A binder for this site must cover exposed hydrophobic side chains, where a helix lies beside a strand, while accommodating the acidic and basic residues around them. The target is a nuclear transport factor 2 family protein from Alphaproteobacteria, and its partner is a 93-residue minibinder.

Target sequence: MSNFEDLKAISAVAKLYFDGTHYSDGDKMERAFAEGCQIIGKTMREERDDWIASIRKRPSPDSKGAAYDYEIQAITIDNGVATAKLLTPINGMVFTDIMTLLKGEDGVWRVFAKVFYRQK

Starting binder: SIEEELEKIIKEIKKLKKKLLKDPGDKKVLKKIAKLALKYLKLAKQKSDILTIRVKGYTFFLNNDPKNKVIYIYAINLKKDGEELEFAVKIED

The predicted pose of the binder on its target:
Amino acid sequence: MSNFEDLKAISAVAKLYFDGTHYSDGDKMERAFAEGCQIIGKTMREERDDWIASIRKRPSPDSKGAAYDYEIQAITIDNGVATAKLLTPINGMVFTDIMTLLKGEDGVWRVFAKVFYRQK
Amino acid sequence: SIEEELEKIIKEIKKLKKKLLKDPGDKKVLKKIAKLALKYLKLAKQKSDILTIRVKGYTFFLNNDPKNKVIYIYAINLKKDGEELEFAVKIED
């Protein structure tokens, strides 16, 4: 049963991320991503706070009529460690996001690193 | 061969996925998919307890609990504001 409850919680974290980026909702982003979380691409690396600040400032994808087409493609769980593979079509681009998550001592799952690859 | 049996399971799952397009909450179809997924995992010697299936906006996660002989199914539809489905499928001996 623990994997089932953790699966639901991790899916909710992914939804916080998708809502945060789709609506430029930095508060939801702060709930999903742990302090000090690293956002890492092939040619860039950004710390959580800087990354979320940039999201708060941009016109939201929703305000530009973008479709909500985000996907959770896979979740793996091993005790208090998890990964989530996501598909994130945003701003005319398509990303593969790999999130690594930890369940904190407070019982809350948060993202501690997001590594992404731009497919196009 | 084992490979031939795995292919047959995948083909059957594809047929059942088409039925889910009409009714993603169809417990009868989900029960059949859960049993086939378990056969696939055992035959392929995969140790993952979570199998993911996507259909019509839903992402289904199938969680094997062999101790209690149950497969738990959780699904979320992100395009419907996170609408959720939850089932338990009892596995008979």

All structures and binding outcomes here are computer predictions, not measurements. Each design makes one or more swaps in the template, the best binder so far, which is initially the starting sequence. Swapped residues always belong to the binder.

Q: Loop residue K79 forms a salt bridge with target D69. Is K79->I harmful or helpful to the complex?

A: It is predicted to be harmful, and the template stays. No reliable bound structure emerges. Isoleucine cannot pair with the aspartate, and its branched shape may also suit the loop poorly.

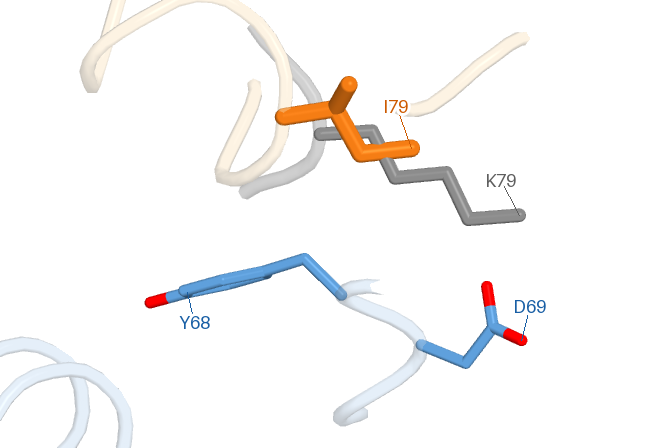
K79->I near target Y68 and D69, with the old side chain gray, the new one orange and target residues blue. Here and below, any dashes link polar atoms that lie close in one sampled model; the description keeps to bonds found in a majority of the models.

Q: R54, on strand 1, pairs with target E71, and loop residue D81 with target K15. With R54->S and D81->Q, does the binder hold on any differently?

A: Yes, it is expected to lose hold, and its placement becomes uncertain. Both swaps remove a charge that complements the target, so either could be responsible.

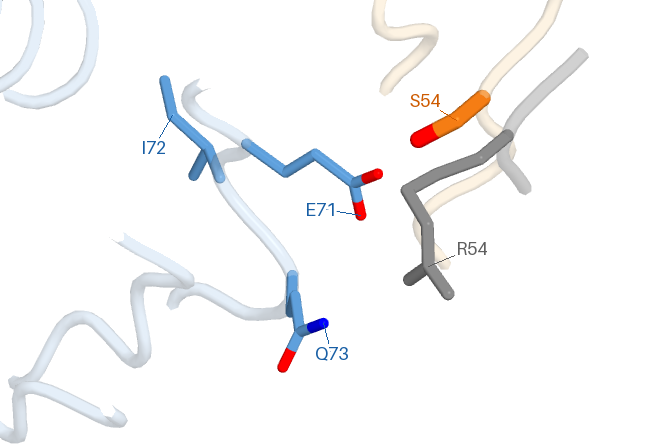
R54->S beside target E71, I72 and Q73.

Q: I76, on strand 3, grazes target I72, while K79 pairs with target D69. How do I76->N and K79->R affect affinity?

A: Predicted affinity decreases, with no dependable structure to explain why. Arginine keeps the positive charge, so its larger head group or the polarity of asparagine may be at fault.

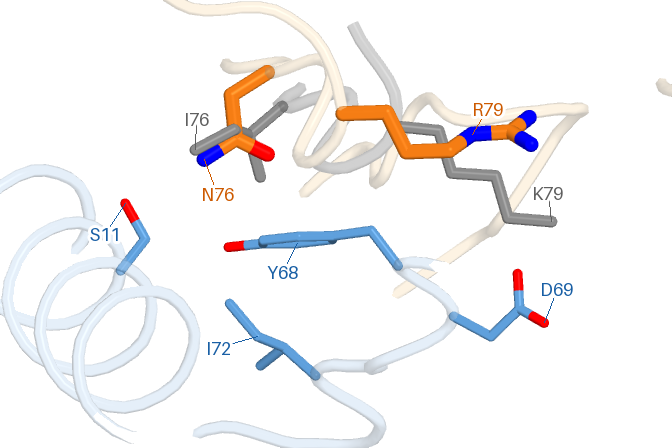
I76->N and K79->R with target S11, Y68, D69 and I72.

Q: F61, on strand 2, rests against target L7, I72 and I75, and D81 pairs with target K15. Are F61->L and D81->E together harmful or helpful?

A: Helpful, by prediction, and this design becomes the template. L61 keeps target L7 and I75, while binder N63 gains contact with target F4 and L7, including a hydrogen bond to the F4 backbone. These gains may outweigh several lost contacts, among them the salt bridge: E81 now lies near the like-charged target D19. Neither swap can be credited alone.

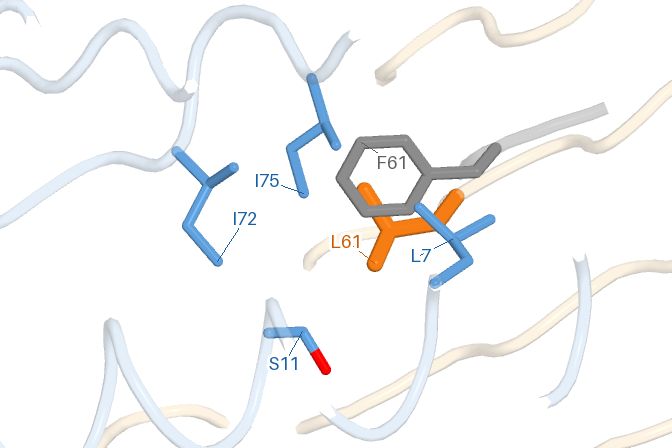
F61->L among target L7, S11, I72 and I75.

Q: In this template, K79 leans on target Y68. Does K79->A change the binder's hold?

A: Yes, it holds on better in the model, and A79 is carried forward. Alanine still touches target Y68, suggesting that the long, flexible lysine is unnecessary here. The only new neighboring pair, binder E86 and target E5, shares a charge, so the contacts do not explain the gain.

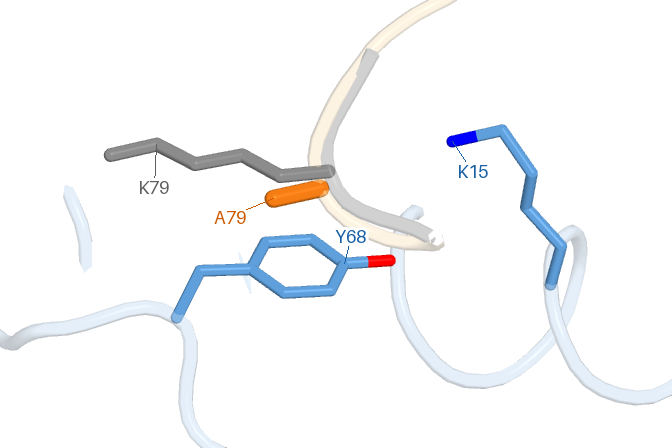
K79->A near target K15 and Y68.

Q: I76 now brushes target K15. What does I76->L do to affinity?

A: It has no discernible effect on computed affinity, so the template keeps I76. Leucine skims target S11 instead, and trading one marginal contact for another probably matters little.

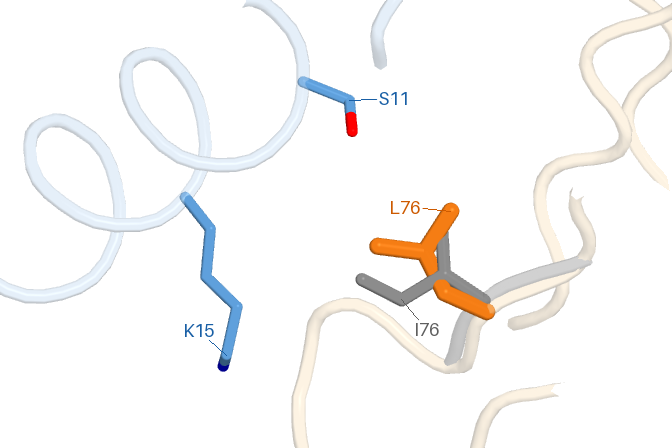
I76->L beside target S11 and K15.

Q: R54 lies against target E71 and forms a salt bridge with it. Is R54->K harmful or helpful?

A: Neither; the prediction is roughly neutral, and R54 stays. Lysine preserves both interactions, which suggests that either positive side chain serves.

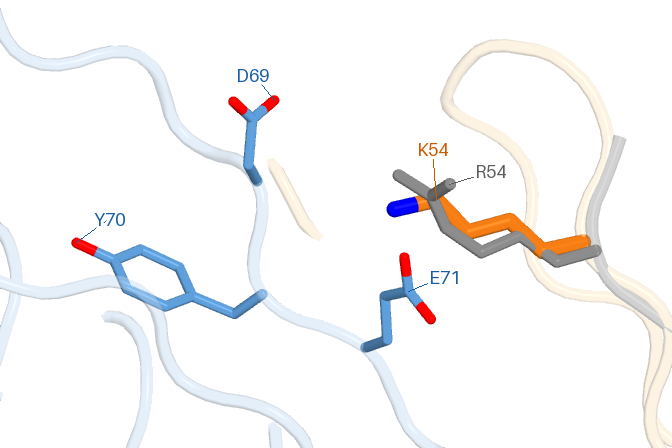
R54->K with target D69, Y70 and E71.

Q: D65, on strand 2, touches target S2, and A79 touches target Y68. With D65->G and A79->F, does the binder hold on any differently?

A: Yes, its predicted hold is far weaker, and no convincing complex forms. Glycine may loosen the strand, or phenylalanine may crowd a spot where alanine fits.

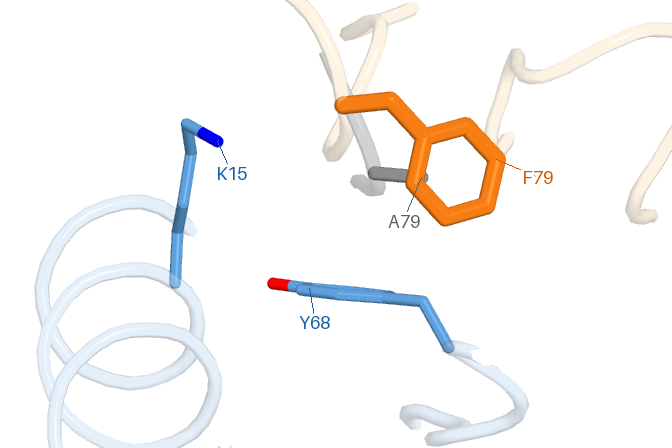
A79->F near target K15 and Y68.

Q: Loop residue L78 nestles against target F18 and I72 and makes backbone hydrogen bonds with target K15 and Y68. E86, on strand 4, contacts target F4 and pairs with target K8, close to target E5. How do L78->D and E86->Y affect affinity?

A: Modelled affinity falls sharply, leaving the binding geometry unresolved. Aspartate would bring a charge to a hydrophobic patch, and tyrosine cannot keep the salt bridge. Either could be costly.

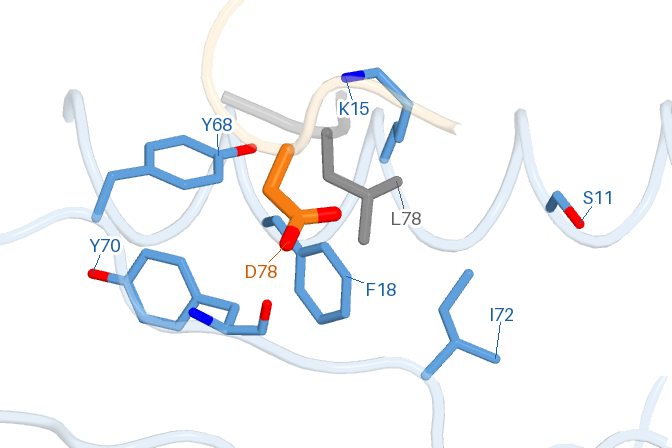
L78->D among target K15, F18, Y68 and I72.

Q: L61 contacts target L7 and I75. N63, on the same strand, touches target F4 and L7 and hydrogen-bonds to target S2 and the F4 backbone. Are L61->F and N63->P harmful or helpful?

A: They are predicted to be very helpful, and both enter the template. F61 spans target L7, S11, I72 and I75, while P63 has no consistent contact. Binder D49 meets target T76, I50 forms a backbone-to-backbone hydrogen bond with target I75, and T52 bonds to the backbone of target I72. Together, the swaps seem to seat strand 1 better along the target's strand.

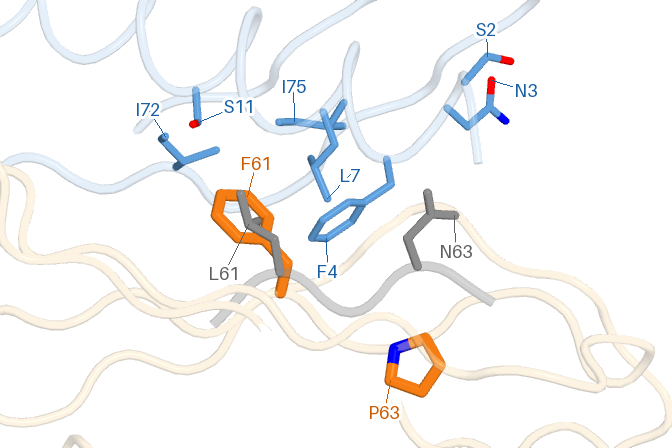
L61->F and N63->P with target S2, F4, L7, S11, I72 and I75.

Q: T52, on strand 1, hydrogen-bonds to the backbone of target I72 and pairs backbone to backbone with target Q73. Does T52->I change the binder's hold?

A: Yes, it loses much of its predicted hold. I52 lies against target I72, Q73 and A74, but both hydrogen bonds vanish. So do the D49 contact, the I50 backbone bond and a salt bridge that E81 makes with target K15 in the template. Here the added hydrophobic contact apparently fails to repay those losses.

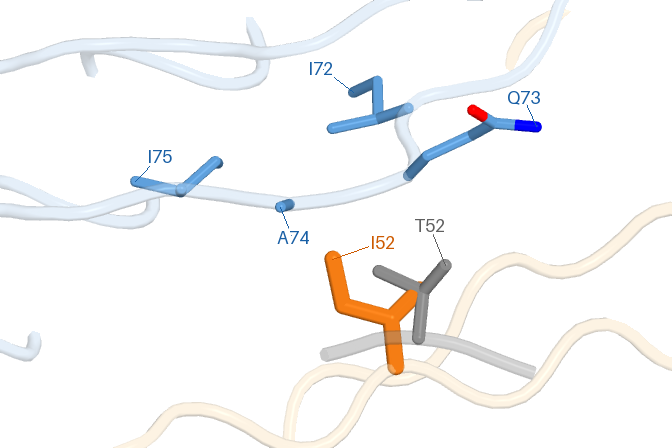
T52->I along target I72, Q73, A74 and I75.

Q: T52 bonds to the backbone of target I72 and Q73, and I76 just reaches target S11. What do T52->I and I76->M do to affinity?

A: Computed affinity drops steeply. I52 contacts target I72 and A74, M76 settles against target S11 and K15, and binder P63 reaches target L7. The same hydrogen bonds, D49 contact and E81 salt bridge disappear, however, and the extra packing seems insufficient to replace them.

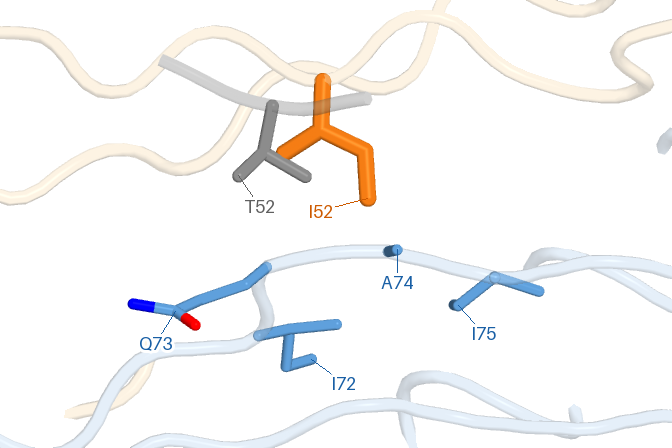
T52->I next to target I72, Q73, A74 and I75.

Q: F61 covers target L7, S11, I72 and I75, while F87, on strand 4, has no lasting target contact. Are F61->L and F87->H harmful or helpful?

A: Very harmful, in the prediction, with no trustworthy bound arrangement. Leucine appeared in an earlier improvement, but alongside N63, and it may fill too little space alongside P63. Histidine could instead disturb the binder's own fold.

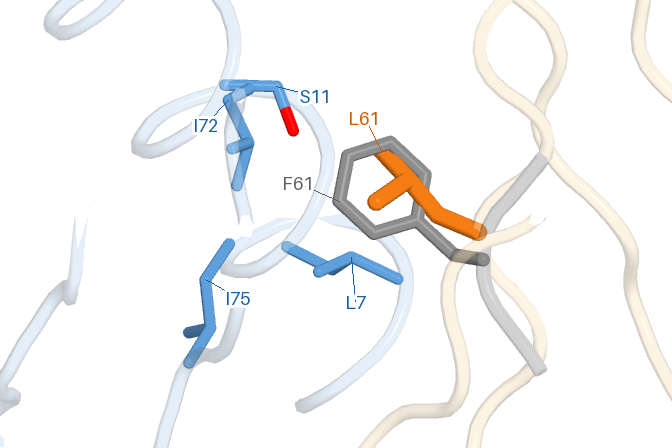
F61->L facing target L7, S11, I72 and I75.

Q: Binder K17, in helix 1, makes no regular contact with the target, and T52 bonds to the backbone of target I72 and Q73. With K17->A and T52->I, does the binder hold on any differently?

A: Yes, it is expected to hold on better, and this design becomes the template. I52 contacts target I72, A74 and I75, and binder P63 gains target F4 and L7. The D49 contact and I50 backbone bond go again, and F61 leaves target I75, but the E81 salt bridge survives. Since T52->I alone fares much worse, K17->A makes the difference. A17 does not engage the target, so the contacts cannot say how; an effect on the binder's fold is one possibility.

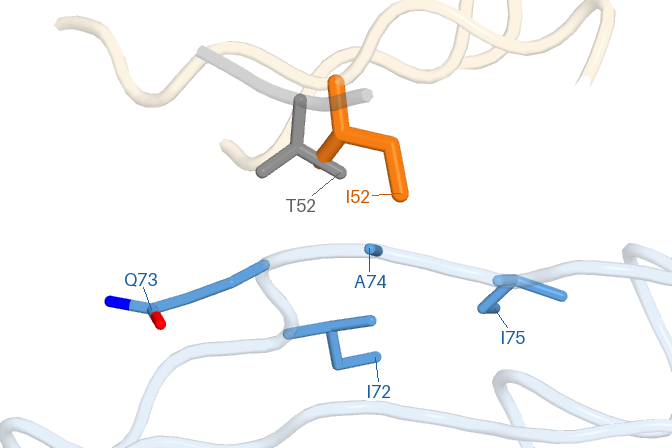
T52->I with target I72, Q73, A74 and I75.

Q: Loop residue G25 has no persistent target contact, and I76 grazes target S11. How do G25->K and I76->M affect affinity?

A: Predicted affinity is about the same, and the template is unchanged. K25 finds no stable partner, and M76 only brushes target S11 and K15, so both appear peripheral.

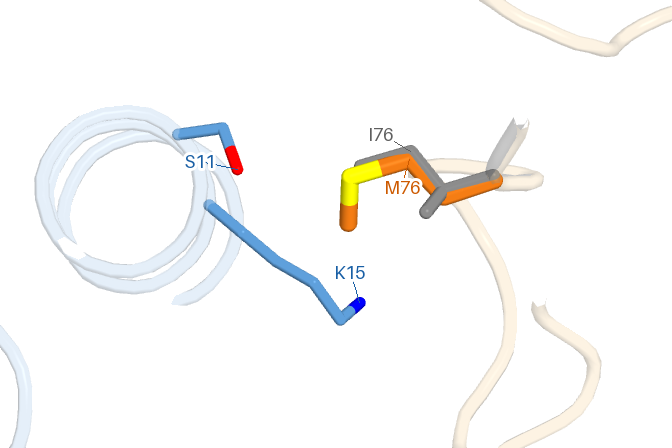
I76->M beside target S11 and K15.

Q: Y74, on strand 3, lies against target F4 and K8, while I76 skims target S11. Are Y74->I and I76->V harmful or helpful?

A: They are predicted to be very harmful. I74 keeps target F4 but loses K8, and V76 makes no consistent contact. Binder P63 also leaves target F4, and K80 loses a backbone hydrogen bond with target K15. The smaller side chains probably cover the target helix less well, though their effects cannot be separated.

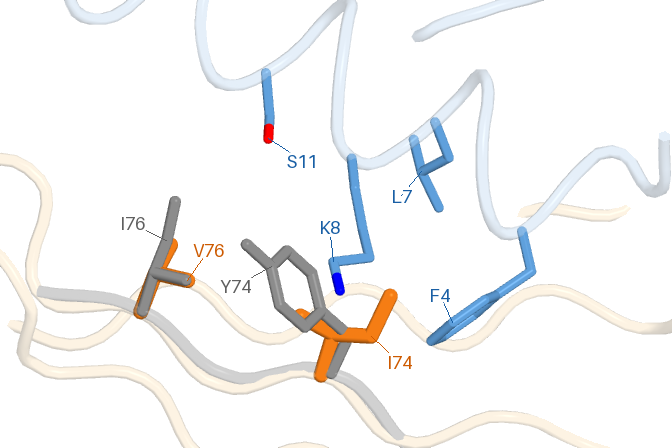
Y74->I and I76->V facing target F4, L7, K8 and S11.

Q: I52 sits against target I72, A74 and I75. Does I52->R change the binder's hold?

A: Yes, the modelled hold is much weaker. Arginine hydrogen-bonds to the backbone of target I72 and touches target Q73, but gives up isoleucine's hydrophobic contacts. Binder F61 trades target S11 for I75, and P63 loses target F4. A long, charged side chain seems ill suited to this nonpolar stretch.

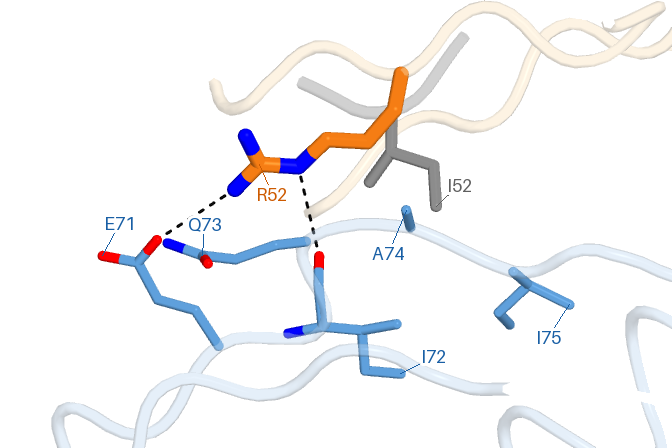
I52->R along target E71, I72, Q73, A74 and I75.

Q: I52 contacts target I72, A74 and I75, and binder Y72, on strand 3, rests on target F4. What do I52->P and Y72->A do to affinity?

A: Expected affinity decreases greatly. P52 touches only target Q73 and A74. A72 still meets target F4, but binder P63 loses target F4 and L7. Proline lacks a backbone NH and may distort strand 1, while alanine offers much less surface than tyrosine.

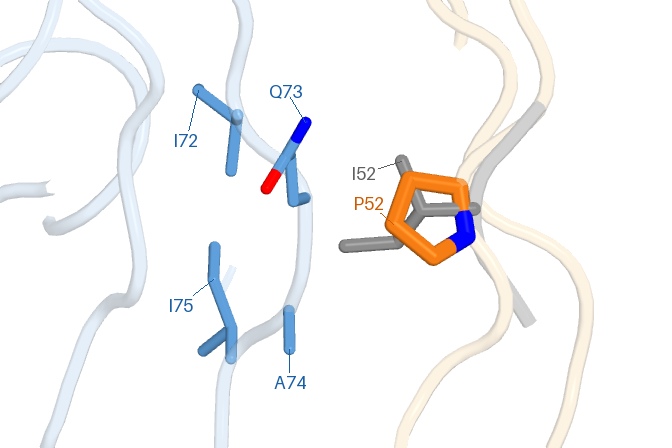
I52->P beside target I72, Q73, A74 and I75.

The best design overall carries K17->A, T52->I, N63->P, K79->A and D81->E, with F61 restored. It is predicted to bind far better than the starting binder, and its interface is modelled with confidence.

Final binder: SIEEELEKIIKEIKKLAKKLLKDPGDKKVLKKIAKLALKYLKLAKQKSDILIIRVKGYTFFLPNDPKNKVIYIYAINLAKEGEELEFAVKIED

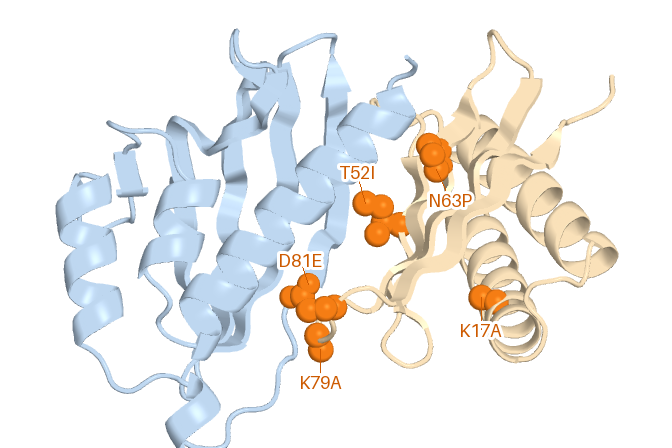
The final complex, with the target pale blue, the binder pale orange and side chains that differ from the start as orange spheres.

For this target, the predictions favor a binder sheet with a broad hydrophobic face. Binder I50, I52 and F61 cover target L7, I72, A74 and I75. Binder P63 and the aromatic Y72 and Y74 gather around target F4, while L78 reaches target F18 and I72. Isoleucine at 52 is favored over threonine only in the company of A17, so the two belong together.

Around that face, the favored design has a positive residue at 54 for target E71, acidic residues at 81 and 86 for target K15 and K8, and a small alanine at 79 beside target Y68. Position 76 tolerates leucine or methionine without clear gain.

The predictions argue against arginine at 52 and isoleucine at 79. Less certainly, because these swaps come in pairs, they also disfavor proline at 52, aspartate at 78, phenylalanine at 79, smaller replacements for the two tyrosines, and removing the charges at 54, 81 and 86.